# Antibody Recognition of a DUF3795 Domain-Containing Protein

Target, a DUF3795 domain-containing protein: MEKSDIIDSIACCGLICRLCHLAGDCDGCRNTASKCSNHSDHWGGCYQRKCCRGRGIKGCWECGDFPCDKEMFDVTTHDLKIRACVRCIKEDGPERFVEYVLGNEKNGIRYGFRKDYDGLGSEEEVLRLLRIGKKNQ

Starting antibody Fv: VH: EVQLLESGGGLVQPGGSLRLSCAASGFTILYFVMSWVRQAPGKGLEWVSAIEGLDPKTYYADSVKGRFTISRDNSKNTLYLQMNSLRAEDTAVYYCAKMDIRYIVFDFWGQGTLVTVSS VL: DIVMTQSPDSLAVSLGERATINCKSSQSLLYSGNKINYLAWYQQKPGQPPKLLIYWASYRFSGVPDRFSGSGSGTDFTLTISSLQAEDVAVYYCQQGLERPITFGQGTKVEIK

Computed backbone of the complex, before any changes:
């Protein structure tokens, strides 16, 4: 439950790996000892991680070419919340982003795969939910 | 939107060669693992070959190793399968497929192109 | 190679009834590193390519109706269609993603009774 551990577990793509269904085995892809993408490494591994490491940046929120639509940000296969979370980190910082998520958890707004940030109609809706924390209108 | 369009199938004699193409649109193949998967008439699915995104490491099923070569042209956003020394058992519909390596699945498929190897 | 065996080979089910398809792998599909079963299900209608339904044994792909569900772990997996619709007439394939070569079950044909 240390906030610093949660912040350190933010993946290059903006997902908070310590708060997902893989939490027991995943400390985030920015940690070189992490197990999060072990199996995908059989097929060359995650694009966002490879891109960030190649650019010498911590995550996509530090990328001068953000926003992008590559791989994890490709909405045909992934939820738009992923890029919205990177936008939140870029605009408000990673500590504030984690504070939003943890505060919202206390109010019954759940973070994770197919939870309350998934299936929203726009990145603006995700940012509003993060920052304001109102589940029902 | 993601589209994959195979071409180059046809009738070929045993021992012959054929080159399949797969034109991709709606995404950039450079960033993804791309595969060929085949289906013999009235039969199930068989994975044939894959090529990794970025660094183009290639993989083959044992049944085609040494005879088939997967490749791509990133400037044309096109995947290829060169098939040499064709055999009757290579007769199949050949699908081009995009992989999602988080799940190790084929999330988008083309319509397929028929290869018939017959005397 | 991991052998994938489906049962039954074909299945006839009345509209609105439950259809159950089993898939057995010759080795566990549970990856010890993340505790995930790398098992997928596909639907293939006549004259069409396969479509992804389920990944990680039990997670529905985007746009897949909730009448489709997957379950199981290790070597034994099940695809369930809770209320069969006319458009569900197809051949269903399981697929393992644990190791190369990627392998598929032989398919299960689902028909309206």
């Amino acid at each position: 439950m240390e906030k610093s551990d949660i912040i350190d577990s933010i993946a290059c793509c903006g997902l908070i790996c310590r708060l997902c269904h893989l939490a027991g085995d995943c400390d985030g892809c920015r940690n070189t000892a992490s197990k999060c993408s072990n199996h995908s490494d059989h097929w060359g591994g995650c694009y966002q991680r490879k891109c960030c490491r190649g650019r010498g940046i911590k995550g996509c929120w530090e990328c001068g070419d953000f926003p992008c639509d590559k791989e994890m940000f490709d909405v045909t296969t992934h939820d738009l919340k992923i890029r919205a979370c990177v936008r939140c980190i870029k605009e408000d910082g990673p500590e504030r982003f984690v504070e939003y998520v943890l505060g919202n958890e206390k109010n019954g707004i759940r973070y994770g795969f197919r939870k309350d940030y998934d299936g929203l109609g726009s990145e603006e809706e995700v940012l509003r939910l993060l920052r304001i924390g109102k589940k029902n209108q | 939107e993601v589209q994959l369009l195979e071409s180059g199938g046809g009738l070929v004699q045993p021992g012959g060669s054929l080159r399949l193409s797969c034109a991709a649109s709606g995404f950039t193949i450079l960033y993804f693992v791309m595969s060929w998967v085949r289906q013999a008439p009235g039969k199930g699915l068989e994975w044939v070959s894959a090529i990794e995104g970025l660094d183009p490491k290639t993989y083959y099923a044992d049944s085609v190793k040494g005879r088939f070569t997967i490749s791509r042209d990133n400037s044309k956003n096109t995947l290829y399968l060169q098939m040499n020394s064709l055999r009757a058992e290579d007769t199949a519909v050949y699908y081009c497929a995009k992989m999602d390596i988080r799940y190790i699945v084929f999330d988008f498929w083309g319509q397929g192109t028929l290869v018939t190897v017959s005397s | 190679d991991i052998v994938m065996t489906q049962s039954p080979d074909s299945l006839a089910v009345s509209l609105g009834e439950r259809a159950t398809i089993n898939c057995k792998s010759s080795q566990s599909l549970l990856y010890s590193g993340n505790k995930i079963n790398y098992l997928a299900w596909y639907q293939q209608k006549p004259g069409q390519p396969p479509k992804l339904l389920i990944y990680w044994a039990s997670y529905r792909f985007s746009g897949v109706p909730d009448r489709f569900s997957g379950s199981g772990s290790g070597t034994d997996f099940t695809l369930t269609i809770s209320s069969l619709q006319a458009e569900d007439v197809a051949v269903y394939y399981c697929q393992q993603g644990l190791e190369r070569p990627i392998t598929f079950g032989q398919g299960t044909k689902v028909e309206i009774k």

The target site includes a helical stretch around His39, Trp43, Tyr47 and Lys50, loop residues from Lys70 to His78, and Leu15, Leu22, Phe113 and Arg114. Antibody residues are labelled heavy or light and numbered sequentially along each chain; unlabelled residues belong to the target.

All structures and binding effects here are computed, not measured. Each step modifies the incumbent, the best design so far, and is compared with it.

## Step 1

Heavy p.Ile104Leu alters a contact with His39 and Trp43, and heavy p.Phe108Ile one with Thr77. Predicted binding is weaker. The variant cannot be placed reliably on the target, so no contacts explain the loss.

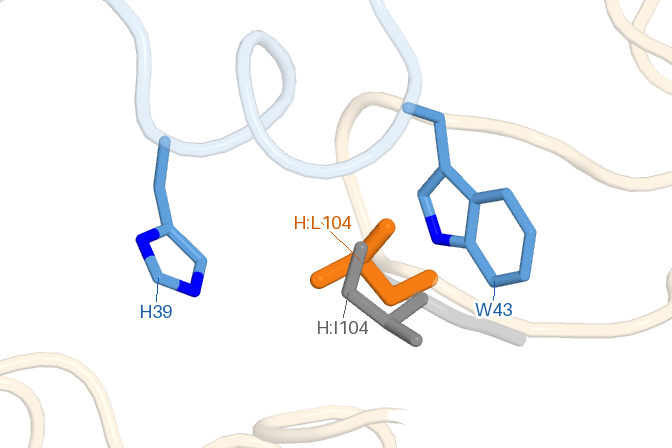
Heavy p.Ile104Leu beside His39 and Trp43, with the old side chain gray, the new one orange and target residues blue. The close-ups each come from a single predicted structure, whose polar contacts are dashed; some don't hold up in repeat predictions, and the text doesn't count them.

## Step 2

Heavy p.Phe32Tyr changes a ring lying against Glu71, and heavy p.Arg102Phe a residue that touches Met72 and hydrogen-bonds to His78. Light p.Ser62Gln affects a position without steady contact.

The combination scores far above the starting design and becomes the incumbent. Heavy Tyr32 adds a hydrogen bond to the Glu71 backbone, heavy Phe102 nestles against Leu15, Met72 and His78, and light Gln62 grazes the Thr76 region. That largely nonpolar patch probably suits a ring better than a charge, though the replacements share the credit.

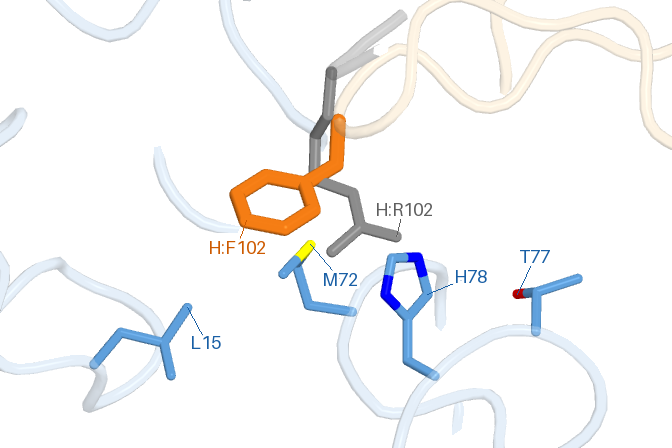
Heavy p.Arg102Phe with Leu15, Met72, Thr77 and His78.

## Step 3

Heavy p.Asp100Ile removes a hydrogen-bond partner of His78, while light p.Gly97Asn adds a side chain where the backbone bonds to His39.

The pair is predicted to be advantageous and is carried forward. Heavy Ile100 rests on Thr77, and light Asn97 hydrogen-bonds to His42 and Trp43. These bonds may help, as may removing a negative charge near Glu71.

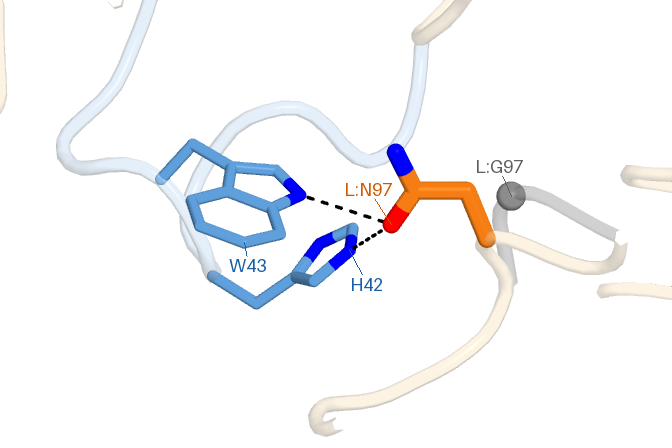
Light p.Gly97Asn with His42 and Trp43.

## Step 4

Heavy p.Glu52Gln neutralizes the salt-bridge partner of Lys50, heavy p.Ile100Glu changes the Thr77 contact, and light p.Gln62Ser shortens a residue bonded to the Thr76 backbone.

The set is predicted to be severely damaging. The salt bridge and the Thr76 bond disappear, and heavy Glu100, although bonded to His78, sits near Glu71. Lost attraction and added repulsion probably combine.

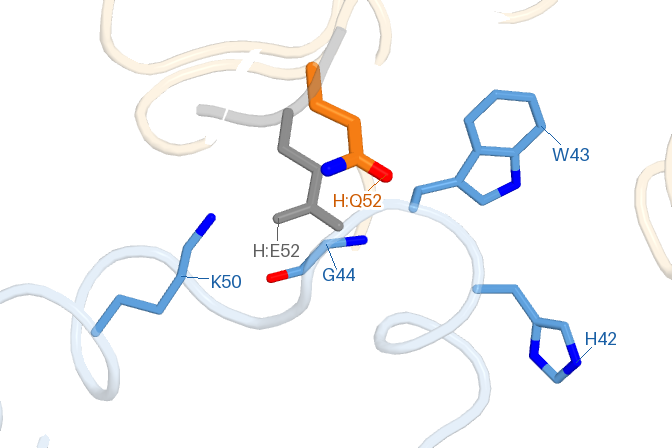
Heavy p.Glu52Gln with His42, Trp43, Gly44 and Lys50.

## Step 5

Heavy p.Ile104His changes a contact with His39 and His42. Light p.Arg60Asp reverses a charge where the backbone bonds to Arg114, and light p.Ile102Asn alters a Trp43 contact.

These replacements are predicted to be tolerated, without displacing the incumbent. Light Asp60 gains a salt bridge to Arg114 and heavy His104 touches His39 and Trp43, but other heavy-chain contacts with Trp43 vanish. Gains and losses may cancel.

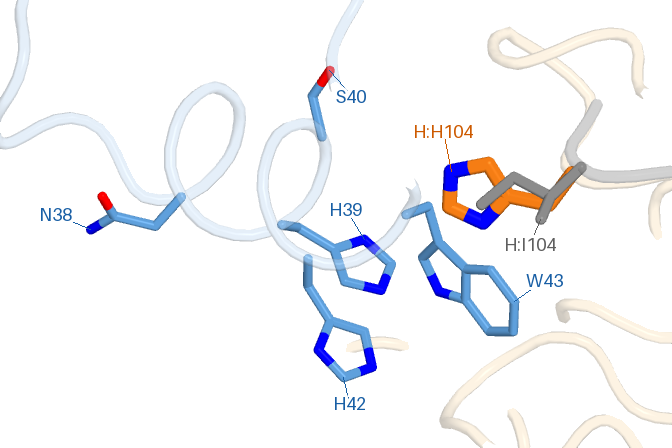
Heavy p.Ile104His with Asn38, His39, Ser40, His42 and Trp43.

## Step 6

Heavy p.Tyr31Arg replaces a ring against Tyr47 and Lys70, heavy p.Tyr32Phe removes the hydroxyl at Glu71, and light p.Asn97Ile replaces the amide bonded to His42 and Trp43.

Predicted binding is much weaker. Heavy Arg31 leaves Tyr47 and brings positive charge near Lys70, while the other two positions lose their hydrogen bonds. Each change plausibly contributes.

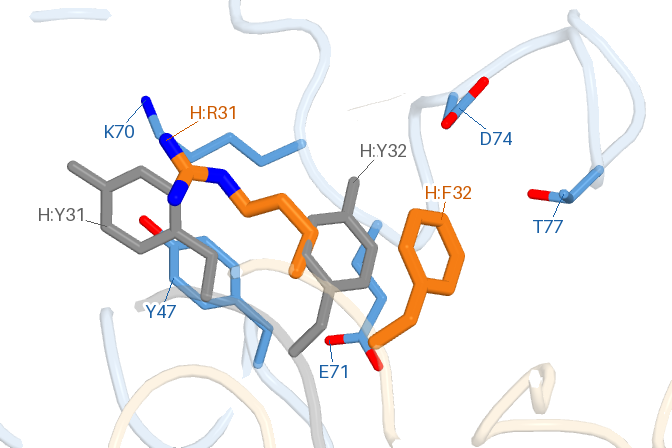
Heavy p.Tyr31Arg and p.Tyr32Phe with Tyr47, Lys70, Glu71, Asp74 and Thr77.

## Step 7

Heavy p.Tyr32Thr and p.Tyr103Asn remove rings that meet Glu71 and the His78–Phe113 pair, respectively. Light p.Arg60Gln changes the residue bonded to Arg114.

The variant scores far below the incumbent. Light Gln60 keeps the backbone bond, but heavy Thr32 has no steady partner and heavy Asn103 only brushes His78. The smaller side chains apparently cannot span these gaps.

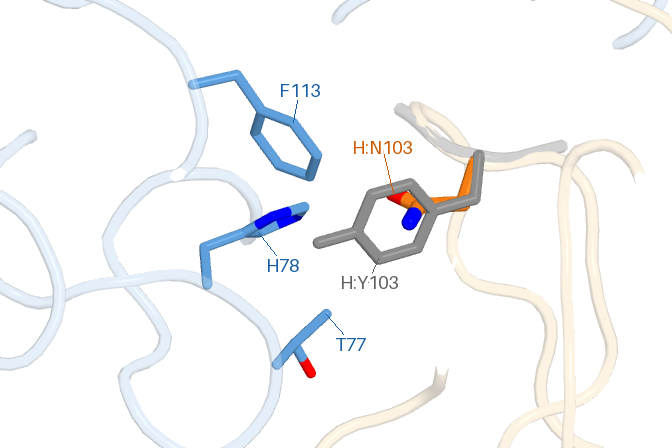
Heavy p.Tyr103Asn with Thr77, His78 and Phe113.

## Step 8

Histidine enters at two tyrosines: heavy p.Tyr31His, against Tyr47 and Lys70, and heavy p.Tyr103His, against His78 and Phe113.

The change is computed to be unfavorable. Heavy His31 retains both neighbors, whereas heavy His103 loses Phe113. Smaller, more polar rings may cover these surfaces less well.

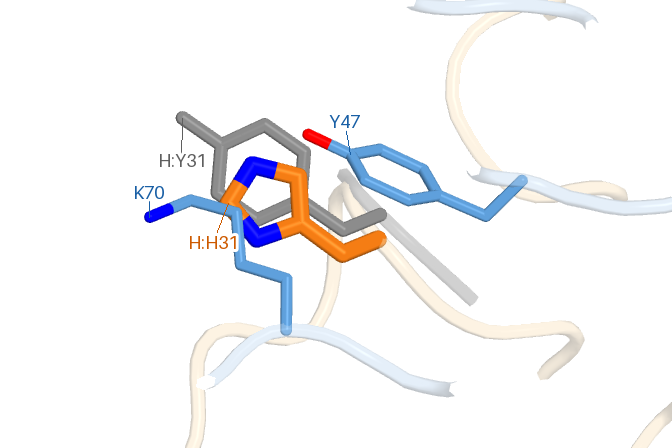
Heavy p.Tyr31His with Tyr47 and Lys70.

## Step 9

Heavy p.Tyr31Lys alters the contact with Tyr47 and Lys70, and light p.Ile102Leu the one with Trp43.

Predicted binding is far weaker. Both new residues keep their partners, so direct contacts explain little. A positive charge beside Lys70 is a possible cause, as in step 6, and a heavy-chain backbone bond to Lys50 is also lost.

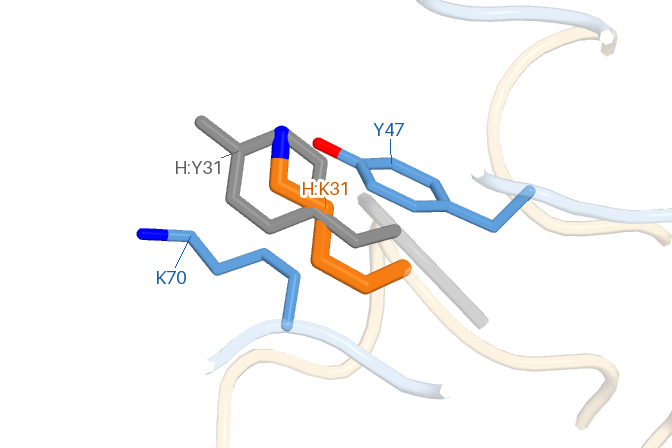
Heavy p.Tyr31Lys with Tyr47 and Lys70.

## Step 10

Light p.Tyr38His changes a ring that touches His39 and bonds to the Asn38 backbone. Light p.Arg60Trp changes the residue bonded to Arg114.

The variant scores about level with the incumbent, which stays. Light His38 keeps His39 but loses the hydrogen bond. Light Trp60 preserves the Arg114 bond, whose reliance on backbone probably explains this position's latitude.

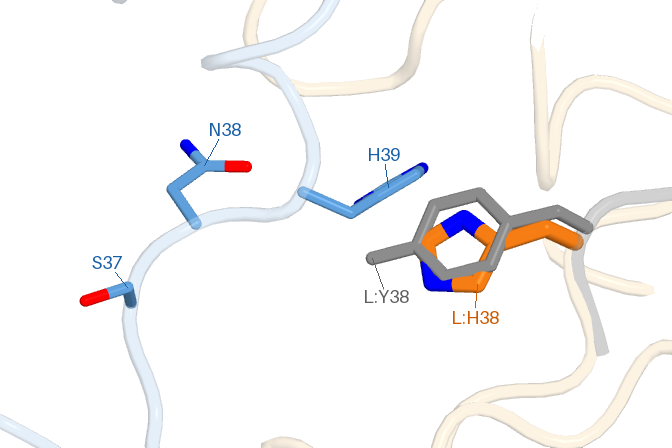
Light p.Tyr38His with Ser37, Asn38 and His39.

## Step 11

Heavy p.Gly53Tyr adds bulk where the backbone bonds to Lys50, and heavy p.Tyr59Arg replaces a Trp43 contact. Light p.Tyr38Trp enlarges the ring beside Asn38 and His39.

Together they are computed to be unfavorable. Heavy Tyr53 bonds to the backbone from Gly44 to Tyr47, heavy Arg59 bonds to the His42 backbone, and light Trp38 keeps only His39. However, the Lys50 salt bridge and the Leu15 contact are lost, suggesting that the new contacts displace more useful ones.

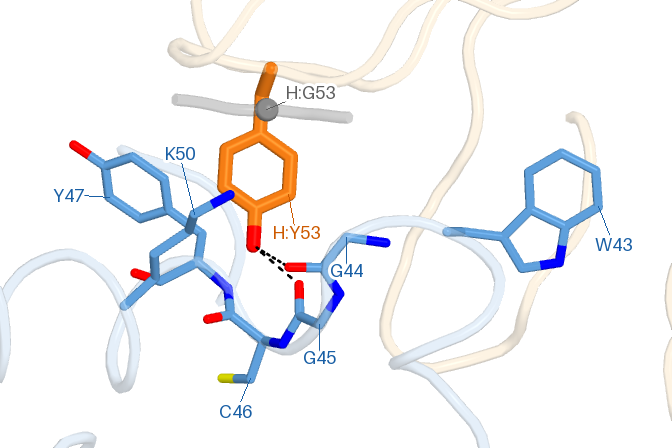
Heavy p.Gly53Tyr with Trp43, Gly44, Gly45, Cys46, Tyr47 and Lys50.

## Step 12

Heavy p.Tyr103Ser removes the ring against His78 and Phe113, while light p.Asn97His replaces the partner of His42 and Trp43.

The pair is predicted to be damaging. Heavy Ser103 makes no steady contact, and light His97 offers only a backbone bond to His39. Either loss could account for the decline.

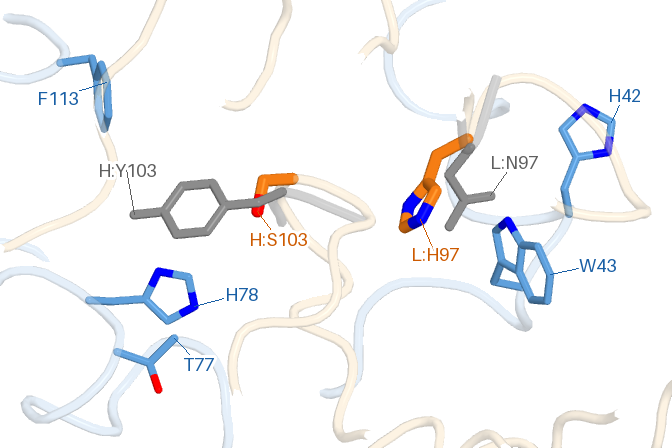
Light p.Asn97His and heavy p.Tyr103Ser with His42, Trp43, Thr77, His78 and Phe113.

## Step 13

Heavy p.Gly53Pro constrains the backbone that bonds to Lys50. Light p.Gln62Asn shortens the amide bonded to the Thr76 backbone.

Predicted binding is stronger, and this variant becomes the incumbent. Both bonds survive, heavy Pro53 touches Gly45, and heavy Asp55 adds a backbone bond to Lys50, although some Trp43 contacts lapse. Proline may hold the loop in a suitable shape, but its effect is not isolated.

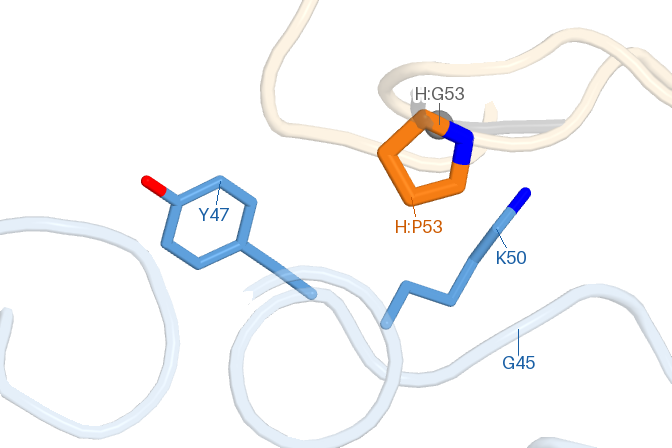
Heavy p.Gly53Pro with Gly45, Tyr47 and Lys50.

## Step 14

Heavy p.Tyr103Trp enlarges the ring against His78 and Phe113. Light p.Tyr31Leu alters a His39 contact, and light p.Tyr59Gly removes a ring against Phe113 and Arg114.

This design scores below the incumbent. Heavy Trp103 and light Leu31 keep their partners, but light Gly59 loses both, making it a likely contributor.

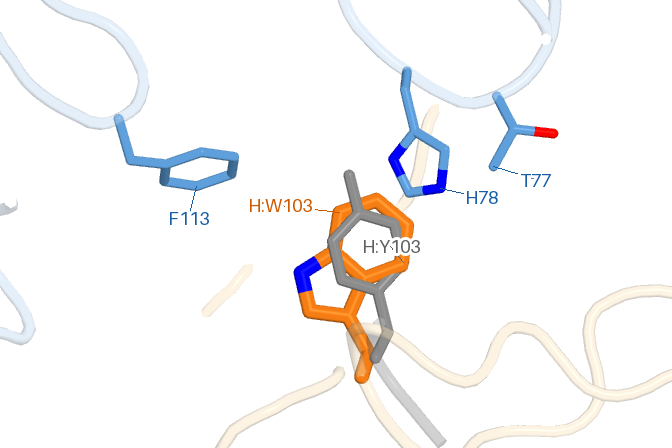
Heavy p.Tyr103Trp with Thr77, His78 and Phe113.

## Step 15

Heavy p.Ile100Asn makes the Thr77 contact polar, and light p.Tyr38Leu replaces a ring against His39.

The result is computed to be strongly unfavorable. Heavy Asn100 hydrogen-bonds to Thr77 and light Leu38 still touches His39, but contacts elsewhere with Leu15 and Phe113 are lost. The new bond may not repay the cost of stripping water from an amide.

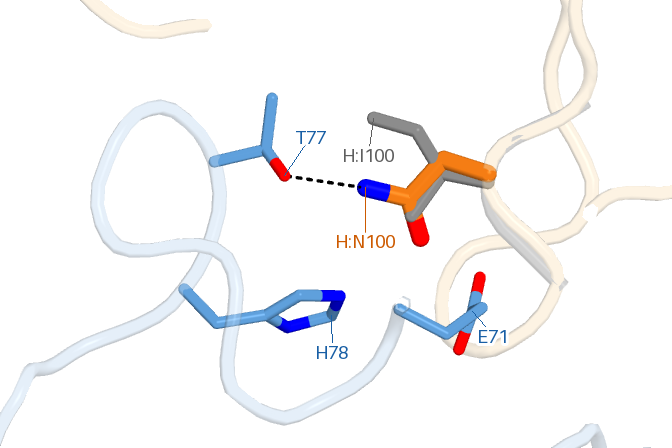
Heavy p.Ile100Asn with Glu71, Thr77 and His78.

## Step 16

Heavy p.Tyr103Phe removes the hydroxyl from the ring against His78 and Phe113. Heavy p.Asp107Glu lengthens a residue that skims Thr77.

Predicted binding is essentially unchanged, and the incumbent stands. Heavy Phe103 keeps both contacts, suggesting that the ring matters more than its hydroxyl. Heavy Glu107 bonds to Thr77 without evident net benefit.

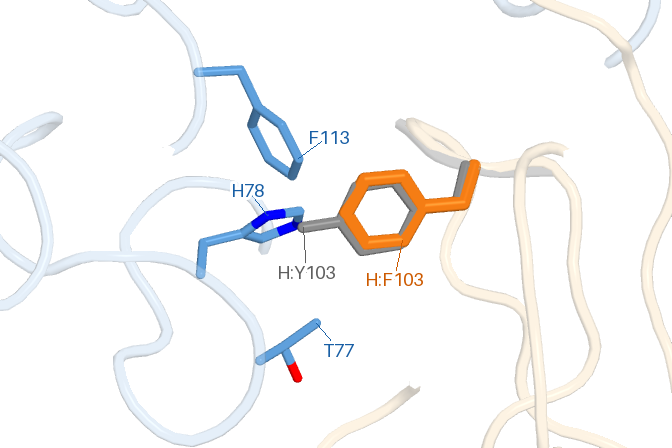
Heavy p.Tyr103Phe with Thr77, His78 and Phe113.

## What the target asks of a binder

The best design comes from step 13 and is predicted to bind far more strongly than the start. It carries heavy p.Phe32Tyr, p.Gly53Pro, p.Asp100Ile and p.Arg102Phe, with light p.Ser62Asn and p.Gly97Asn.

Final sequence: VH: EVQLLESGGGLVQPGGSLRLSCAASGFTILYYVMSWVRQAPGKGLEWVSAIEPLDPKTYYADSVKGRFTISRDNSKNTLYLQMNSLRAEDTAVYYCAKMIIFYIVFDFWGQGTLVTVSS VL: DIVMTQSPDSLAVSLGERATINCKSSQSLLYSGNKINYLAWYQQKPGQPPKLLIYWASYRFNGVPDRFSGSGSGTDFTLTISSLQAEDVAVYYCQQNLERPITFGQGTKVEIK

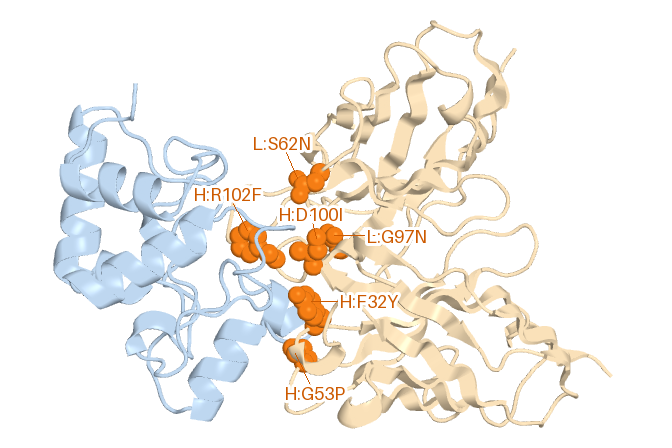
The final complex, with the target pale blue, the binder pale orange and side chains that differ from the start as orange spheres.

Because replacements come in groups, individual preferences are inferences. The predictions favor aromatic rings at heavy 102 for Leu15, Met72 and His78, at heavy 103 for His78 and Phe113, and at light 59 for Phe113 and Arg114. They favor tyrosine at heavy 31 against Tyr47 and Lys70, and at heavy 32 beside Glu71 and Asp74. Isoleucine at heavy 100 suits Thr77.

The favored polar partners are glutamate at heavy 52 for Lys50, with proline beside it, and asparagine at light 97 near Trp43 and at light 62 for the Thr76 backbone. Light 60, which binds through its backbone, appears permissive.

The predictions argue against positive charge near Lys70, negative charge near Glu71, small residues in place of the interface rings, and extra hydrogen bonds gained at the expense of nonpolar packing or the Lys50 salt bridge.